# Minibinder variants against a Bacteroidales DUF2958 domain-containing protein

Target sequence: MNRLLTPKFEEAIKDYPLYSQDGKERDAVCVAIFTIGNIRWFVLEGNKEGDDTTLFCIVVGLGEDEYGYVSLNELADVELDYRKQGFGIIRVIQMPYFTPCPIGQISDERLQDFLKRLYD

Starting binder sequence: MKLEEAIALLDLAGLRESDNRYGNVVESRALKRDPDGEPFSVIVFRDADTDDAFVYPTPRPPPR

Predicted structure:
Amino acid sequence: MNRLLTPKFEEAIKDYPLYSQDGKERDAVCVAIFTIGNIRWFVLEGNKEGDDTTLFCIVVGLGEDEYGYVSLNELADVELDYRKQGFGIIRVIQMPYFTPCPIGQISDERLQDFLKRLYD
Amino acid sequence: MKLEEAIALLDLAGLRESDNRYGNVVESRALKRDPDGEPFSVIVFRDADTDDAFVYPTPRPPPR
């Protein structure tokens, strides 16, 4: 079972299947955020597909900031070894306490710069 | 746990709030260095409504 596929996350994506927010631009709702280090995946949409869940996200901090599709199983497998610092293995988490919010209203500098370049 | 409790328990002195905001989630960061000299970040996600805090260490400082 995928540790990121929680009841909370399932509830977050249930009304936002892939392609359901086409054309909304800044009004598209970010339903959840996954993160590791400086990387943020702003999740917009998702479908269960077999034993995986395919997400449509804006990703920032990984390489080019961009829209992209990502596997929830692949996110769950991302690890950083921080055992020397006493923190064990660091893995992708869902940002705690986040509630759904239109992407145009999220005050993340990389996200807003990306949206400005794309839509302005 | 409450932010003040997390600070005391985990010795999180020097936290600074990020300019980034994720709705009701407030991000704070500190840059730490172990005795061997490698930097790491401590990131705290705080619910502004409840003051609950989640501490998340990372291998690198967040970008400015």

All structures and binding outcomes here are computed predictions, not laboratory measurements.

## The binder's strands and neighbouring loops

Would you expect F45V with P59R to destabilise the binder–target complex?

Prediction: Yes, the complex is likely far less stable. In the starting binder, Phe45 rests against target Thr35, Met95 and Pro96, and Pro59 against target Leu80 and Tyr82. The variant cannot be placed reliably on the target. Valine may be too short for the first patch, or arginine too polar for the second.

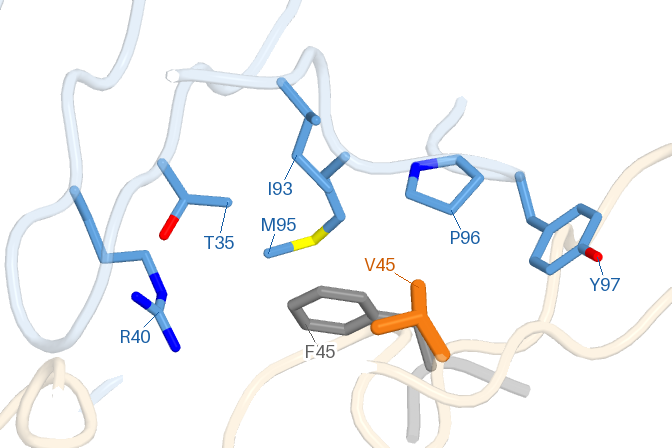
F45V laid onto the earlier pose, with the old side chain gray, the new one orange and target residues, including Thr35, Met95 and Pro96, blue. Throughout, dashed lines are the polar contacts of just the one model drawn; a bond that most other predictions lack is treated as absent in the text.

Is E27D with R46K an upgrade over the running best for binding?

Prediction: No, it's a large downgrade. Binder Glu27 forms a salt bridge with target Arg40, while binder Arg46 only grazes target Tyr97. The shorter aspartate may struggle to reach Arg40, but with paired mutations and no dependable bound structure, that is only an inference.

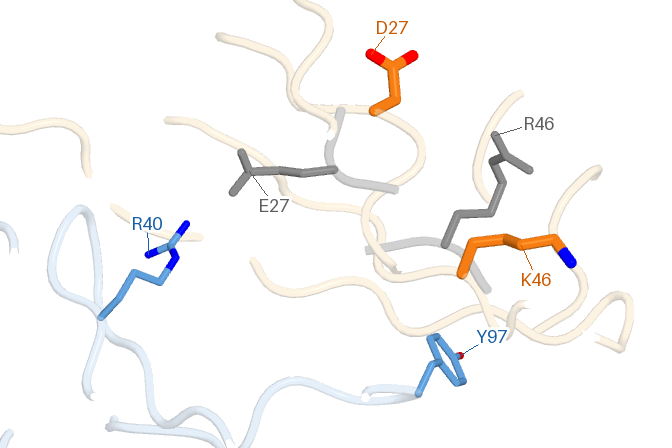
E27D and R46K laid onto the earlier pose, beside target Arg40 and Tyr97.

Is the variant with V25I and P62Q worth pursuing for binding?

Prediction: No, it is expected to bind far worse. Like valine, binder Ile25 touches target Met95, Tyr97 and Phe98, while position 62 loses a faint contact with target Asn38. Binder Arg21 gains packing against target Ser107, but binder Asn24 and Ala53 lose their hydrogen bonds to Tyr97. The bulkier isoleucine may disturb a close fit.

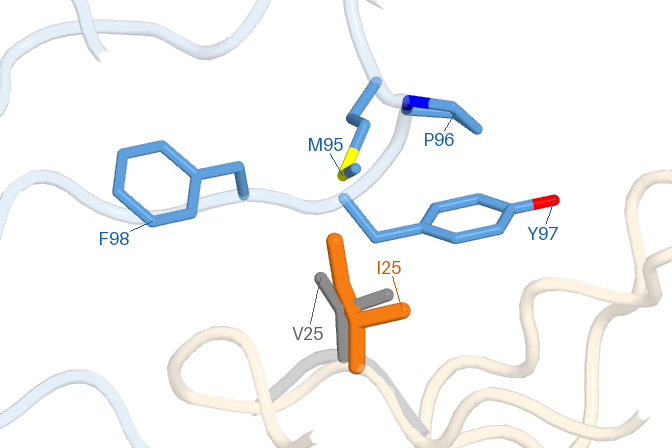
V25I beside target Met95, Pro96, Tyr97 and Phe98.

Would you expect I43N to destabilise the complex?

Prediction: Yes, and severely. Either side chain at binder position 43 merely brushes target Gly37, so the direct contact explains little. Elsewhere, binder Tyr22 gains contact with target Arg40, but binder Glu27 loses its salt bridge and binder Thr58 its backbone hydrogen bond to target Tyr82. Asparagine suits strands less well than isoleucine and may unsettle the sheet.

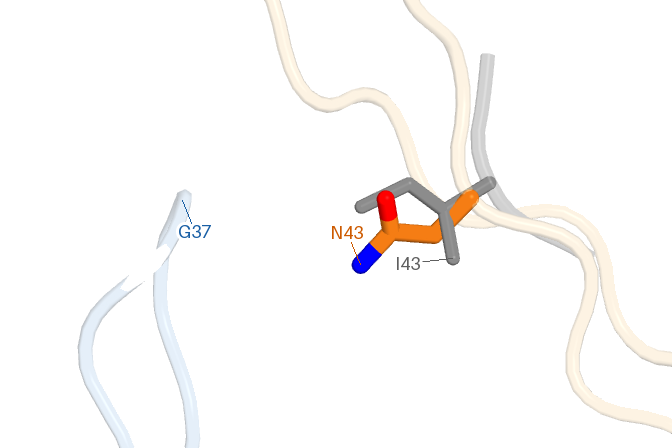
I43N beside target Gly37.

Is D34H with F54I an upgrade over the running best?

Prediction: No, it's a steep downgrade. Binder Asp34 has only marginal contact with target Gln85, whereas binder Phe54 lies across target Ile93, Pro96 and Tyr97. No convincing bound arrangement emerges for the variant. Branched isoleucine may fit this surface poorly, though the histidine could also be responsible.

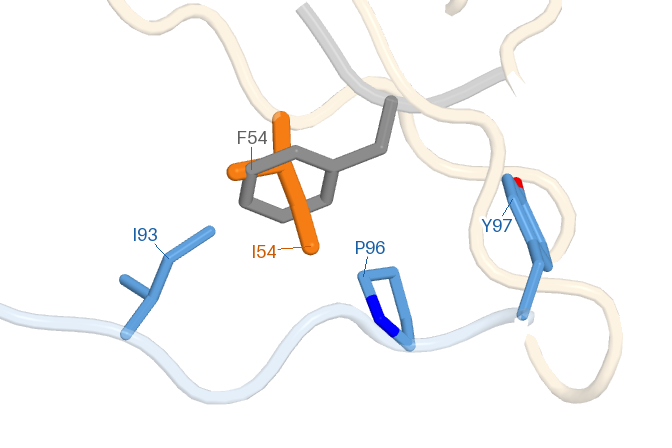
F54I beside target Ile93, Pro96 and Tyr97.

Is the variant with F40M and A53P worth pursuing?

Prediction: No, its modelled binding is far worse. Binder Phe40 meets target Tyr82, Gln85 and Phe87, but methionine keeps only Phe87. Binder Pro53 retains the backbone hydrogen bond to target Tyr97. The binder shifts, however, separating its Pro57 from target Tyr82 and Phe87, and its Thr58 from target Gly37. Losing an aromatic ring or putting proline in a strand could each cause this.

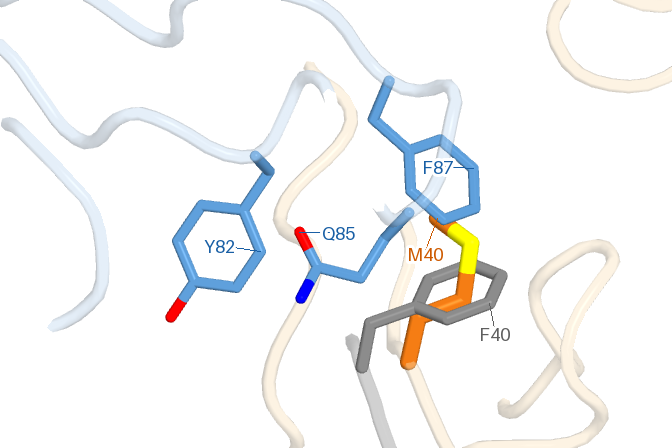
F40M beside target Tyr82, Gln85 and Phe87.

## The loop facing target Ser107, and the binder's third strand

Would you expect R21G to destabilise the complex?

Prediction: Yes, the complex is likely much less stable. Binder position 21 keeps its backbone-to-backbone hydrogen bond with target Ser107. However, binder Val25 loses contact with target Met95, and the salt bridge from binder Glu27 to target Arg40 disappears. Glycine's flexibility here may loosen the positioning of the strand that follows.

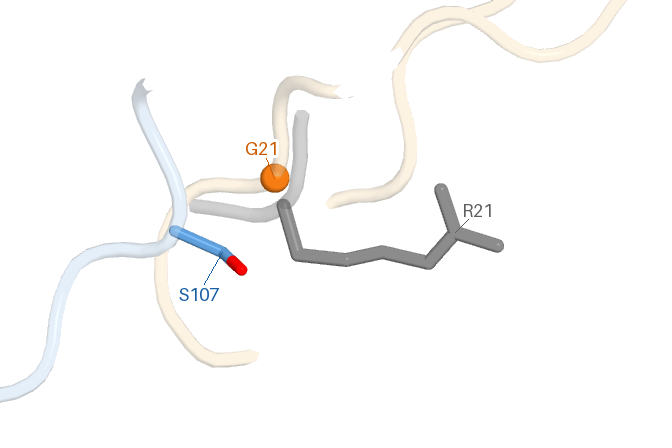
R21G beside target Ser107.

Is N20R an upgrade over the running best?

Prediction: No, it's a sideways move. Binder Asn20 sits against target Asp108 and hydrogen-bonds to the backbone of target Glu109. Arginine keeps the packing, drops the bond and brings a positive charge near target Arg40. Attraction to acidic Asp108 may offset those costs.

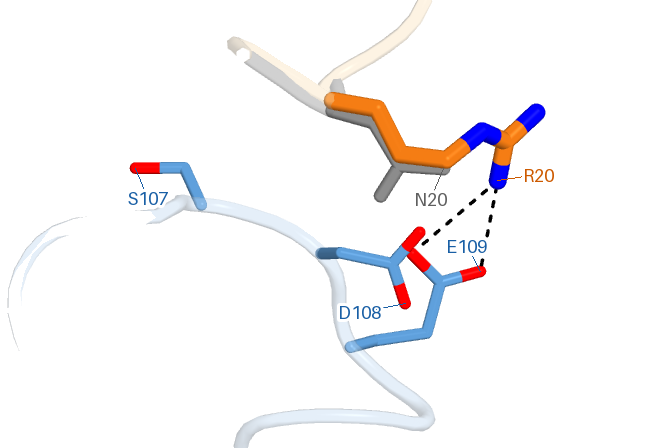
N20R beside target Ser107, Asp108 and Glu109.

Is the variant with D52G and P57D worth pursuing?

Prediction: No, it is expected to bind far worse. Binder Asp52 leans on target Tyr97, and binder Pro57 nestles among target Tyr82, Phe87 and Ile90. Where the variant sits is uncertain. Burying a charge in that hydrophobic cluster is probably costly, and glycine also removes the side chain facing Tyr97.

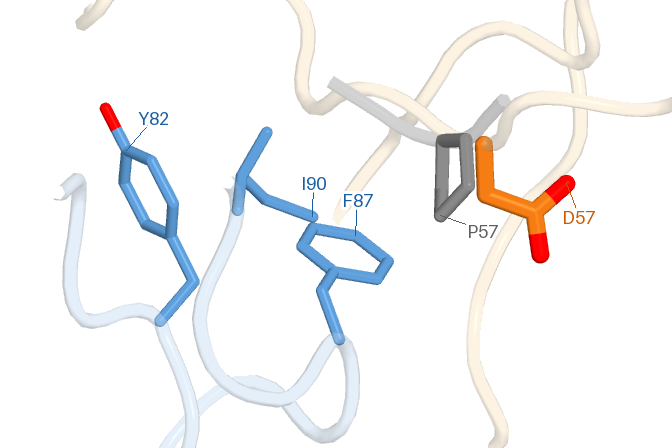
P57D beside target Tyr82, Phe87 and Ile90.

Would you expect D19G to destabilise the complex?

Prediction: No, the complex is likely stabilised, and this variant replaces the starting design as the running best. Binder position 19 hardly reaches target Ser107 before or after, so the contacts do not explain the gain. Glycine may let this part of the loop adopt a less strained shape.

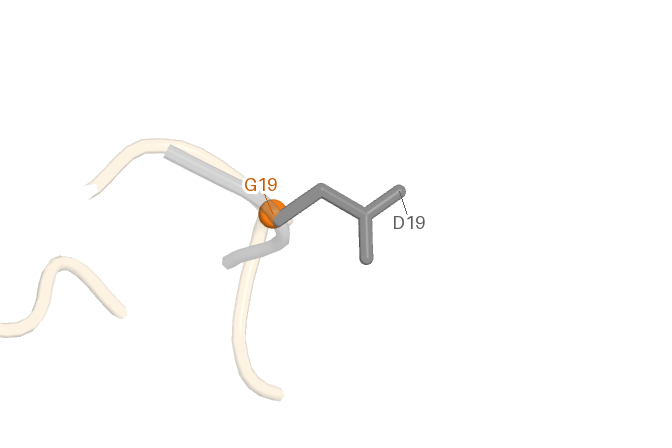
D19G, with no target residue close enough to be drawn.

## The surfaces around target Phe87, Tyr97 and Phe98

Is L10F with R60A an upgrade over the running best?

Prediction: Yes, it's a large upgrade, and both mutations are carried forward. In the binder's helix, Leu10 has no consistent target contact, whereas Phe10 reaches target Phe87. Binder Arg60 skims target Asn38 and Tyr82, and alanine skims only Asn38. The new aromatic packing is a plausible cause, but removing a long, charged side chain may also help.

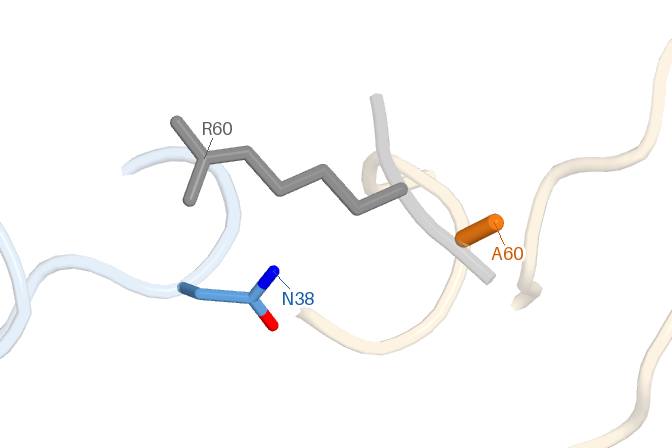
R60A beside target Asn38.

Is the variant with D47M and Y56I worth pursuing?

Prediction: No, its computed binding is worse. Binder position 47 touches target Tyr97 either way. Binder Tyr56 lies against target Ile90 and Ile93 and hydrogen-bonds to the backbone of target Arg91, while isoleucine makes only glancing contacts, suggesting that tyrosine's reach matters.

Elsewhere, binder Val55 gains contact with target Phe87, and binder Thr58 gains hydrogen bonds to target Asn38. Against that, binder Phe40 loses Phe87, and binder Phe45 loses target Thr35 and Pro96.

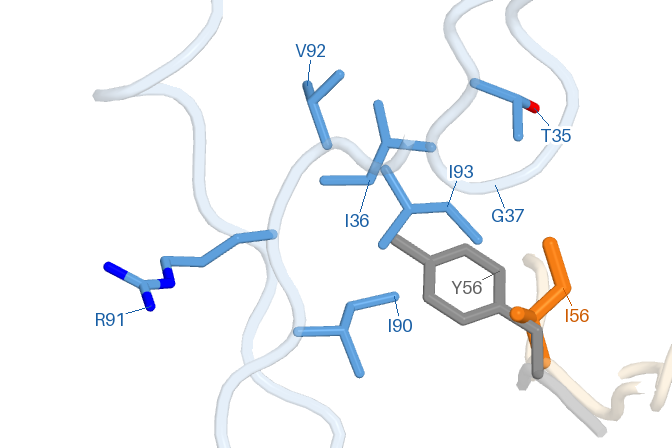
Y56I beside target residues including Ile90, Arg91 and Ile93.

Would you expect Y22T to destabilise the complex?

Prediction: Yes, the complex is likely destabilised. Binder Tyr22 fits among target Ile33, Phe42, Met95, Phe98, Ile106 and Asp108, with hydrogen bonds to target Arg40 and Asp108. Threonine retains only Phe98 and Ile106. It also has a hydroxyl, but seems too short to fill the hydrophobic pocket or reach the polar partners.

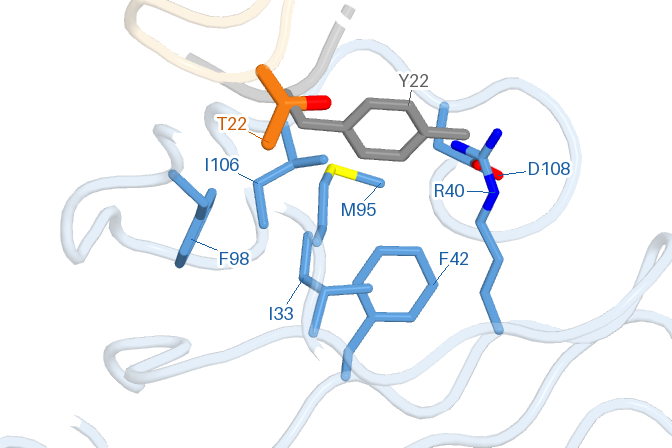
Y22T among target Ile33, Arg40, Phe42, Met95, Phe98, Ile106 and Asp108.

## The binder's sheet facing target Gly37 and Pro96

Is F54E with T58A an upgrade over the running best?

Prediction: Yes, it's an upgrade, and both mutations join the running best. Binder Glu54 keeps phenylalanine's contacts with target Pro96 and Tyr97 but loses Ile93. Binder Ala58 still sits against target Gly37, without threonine's hydrogen bonds to Gly37 and target Tyr82. Binder Val55 gains contact with target Phe87. The strand may settle more comfortably, although the direct contacts, which only diminish, do not explain the improvement.

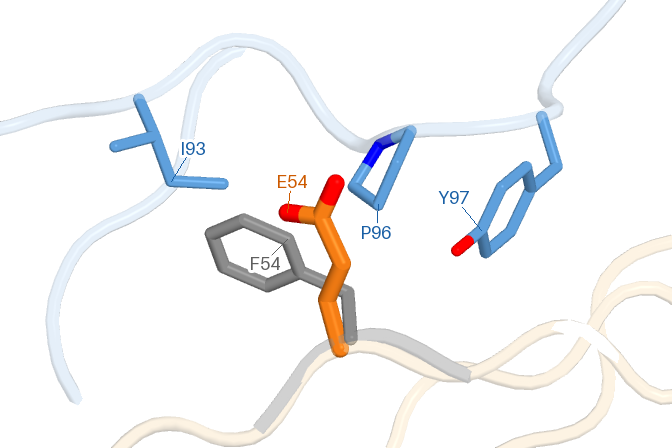
F54E beside target Ile93, Pro96 and Tyr97.

Is the variant with D52V and A58N worth pursuing?

Prediction: No, it is expected to bind worse. Binder position 52 still meets target Tyr97, and binder Asn58 adds a hydrogen bond to the backbone of target Gly37. Binder Pro35 and Pro59 gain contacts with target Lys84 and Tyr82, respectively. Yet binder Ala53 loses its backbone hydrogen bond to Tyr97, and binder Val55 leaves target Phe87. These losses along the strand may outweigh the gains.

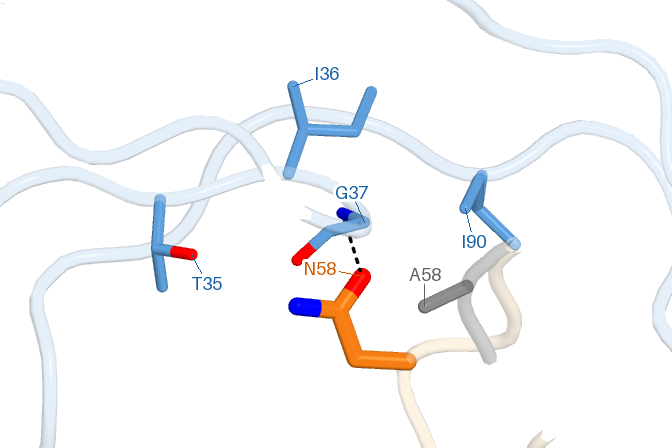
A58N, with the old binder laid onto the new pose, beside target Thr35, Ile36, Gly37 and Ile90.

Would you expect R21Q with F45Y to destabilise the complex?

Prediction: No, stability likely stays about the same, and neither mutation is kept. Binder Gln21 preserves the backbone hydrogen bond with target Ser107, and binder Tyr45 covers target Thr35, Met95 and Pro96 as phenylalanine does. Keeping both the backbone pairing and an aromatic ring may be why so little changes.

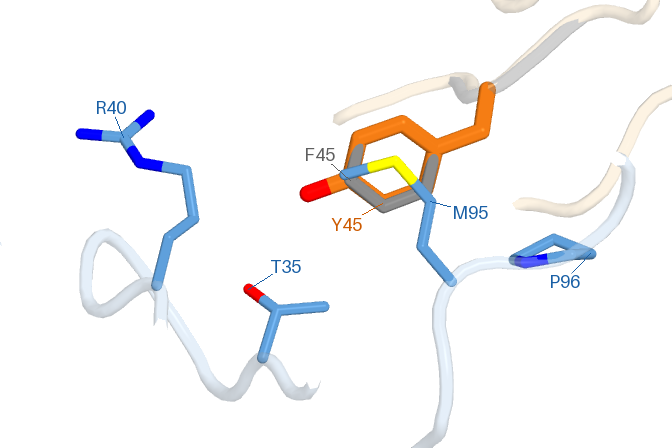
F45Y beside target Thr35, Arg40, Met95 and Pro96.

## The whole interface

The best design overall carries L10F, D19G, F54E, T58A and R60A. It is predicted to bind far better than the starting design, with a confidently modelled interface.

Final binder sequence: MKLEEAIALFDLAGLRESGNRYGNVVESRALKRDPDGEPFSVIVFRDADTDDAEVYPAPAPPPR

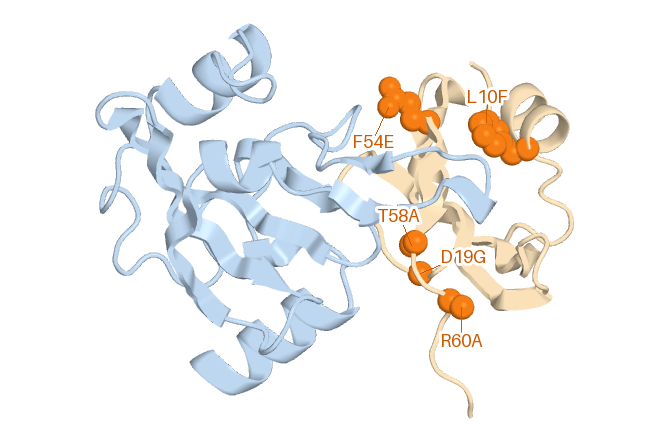
The final complex, with the target pale blue, the binder pale orange and the side chains that differ from the start as orange spheres.

The predictions favor large aromatic side chains against this target's hydrophobic patches. The clearest case is binder Tyr22, which fills the pocket by target Phe98 while bonding to target Arg40 and Asp108. Phenylalanine or tyrosine suits binder position 45, over target Met95 and Pro96. Target Phe87 is best surrounded by nonpolar residues, here binder Phe10, Phe40, Val42, Val55 and Pro57.

The favored designs also keep binder Val25 against target Met95, binder Tyr56 against target Ile93, the salt bridge from binder Glu27 to target Arg40, and the backbone hydrogen bond from binder Ala53 to target Tyr97. Small residues suit binder positions 19, 58 and 60, and position 54 need not be aromatic.

In the binder, the predictions argue against threonine at 22, glycine at 21 and asparagine at 43. Paired mutations suggest, less firmly, avoiding extra bulk at 25, a shorter acid at 27, proline at 53, a charge at 57, and loss of the rings at 40, 45 or 56.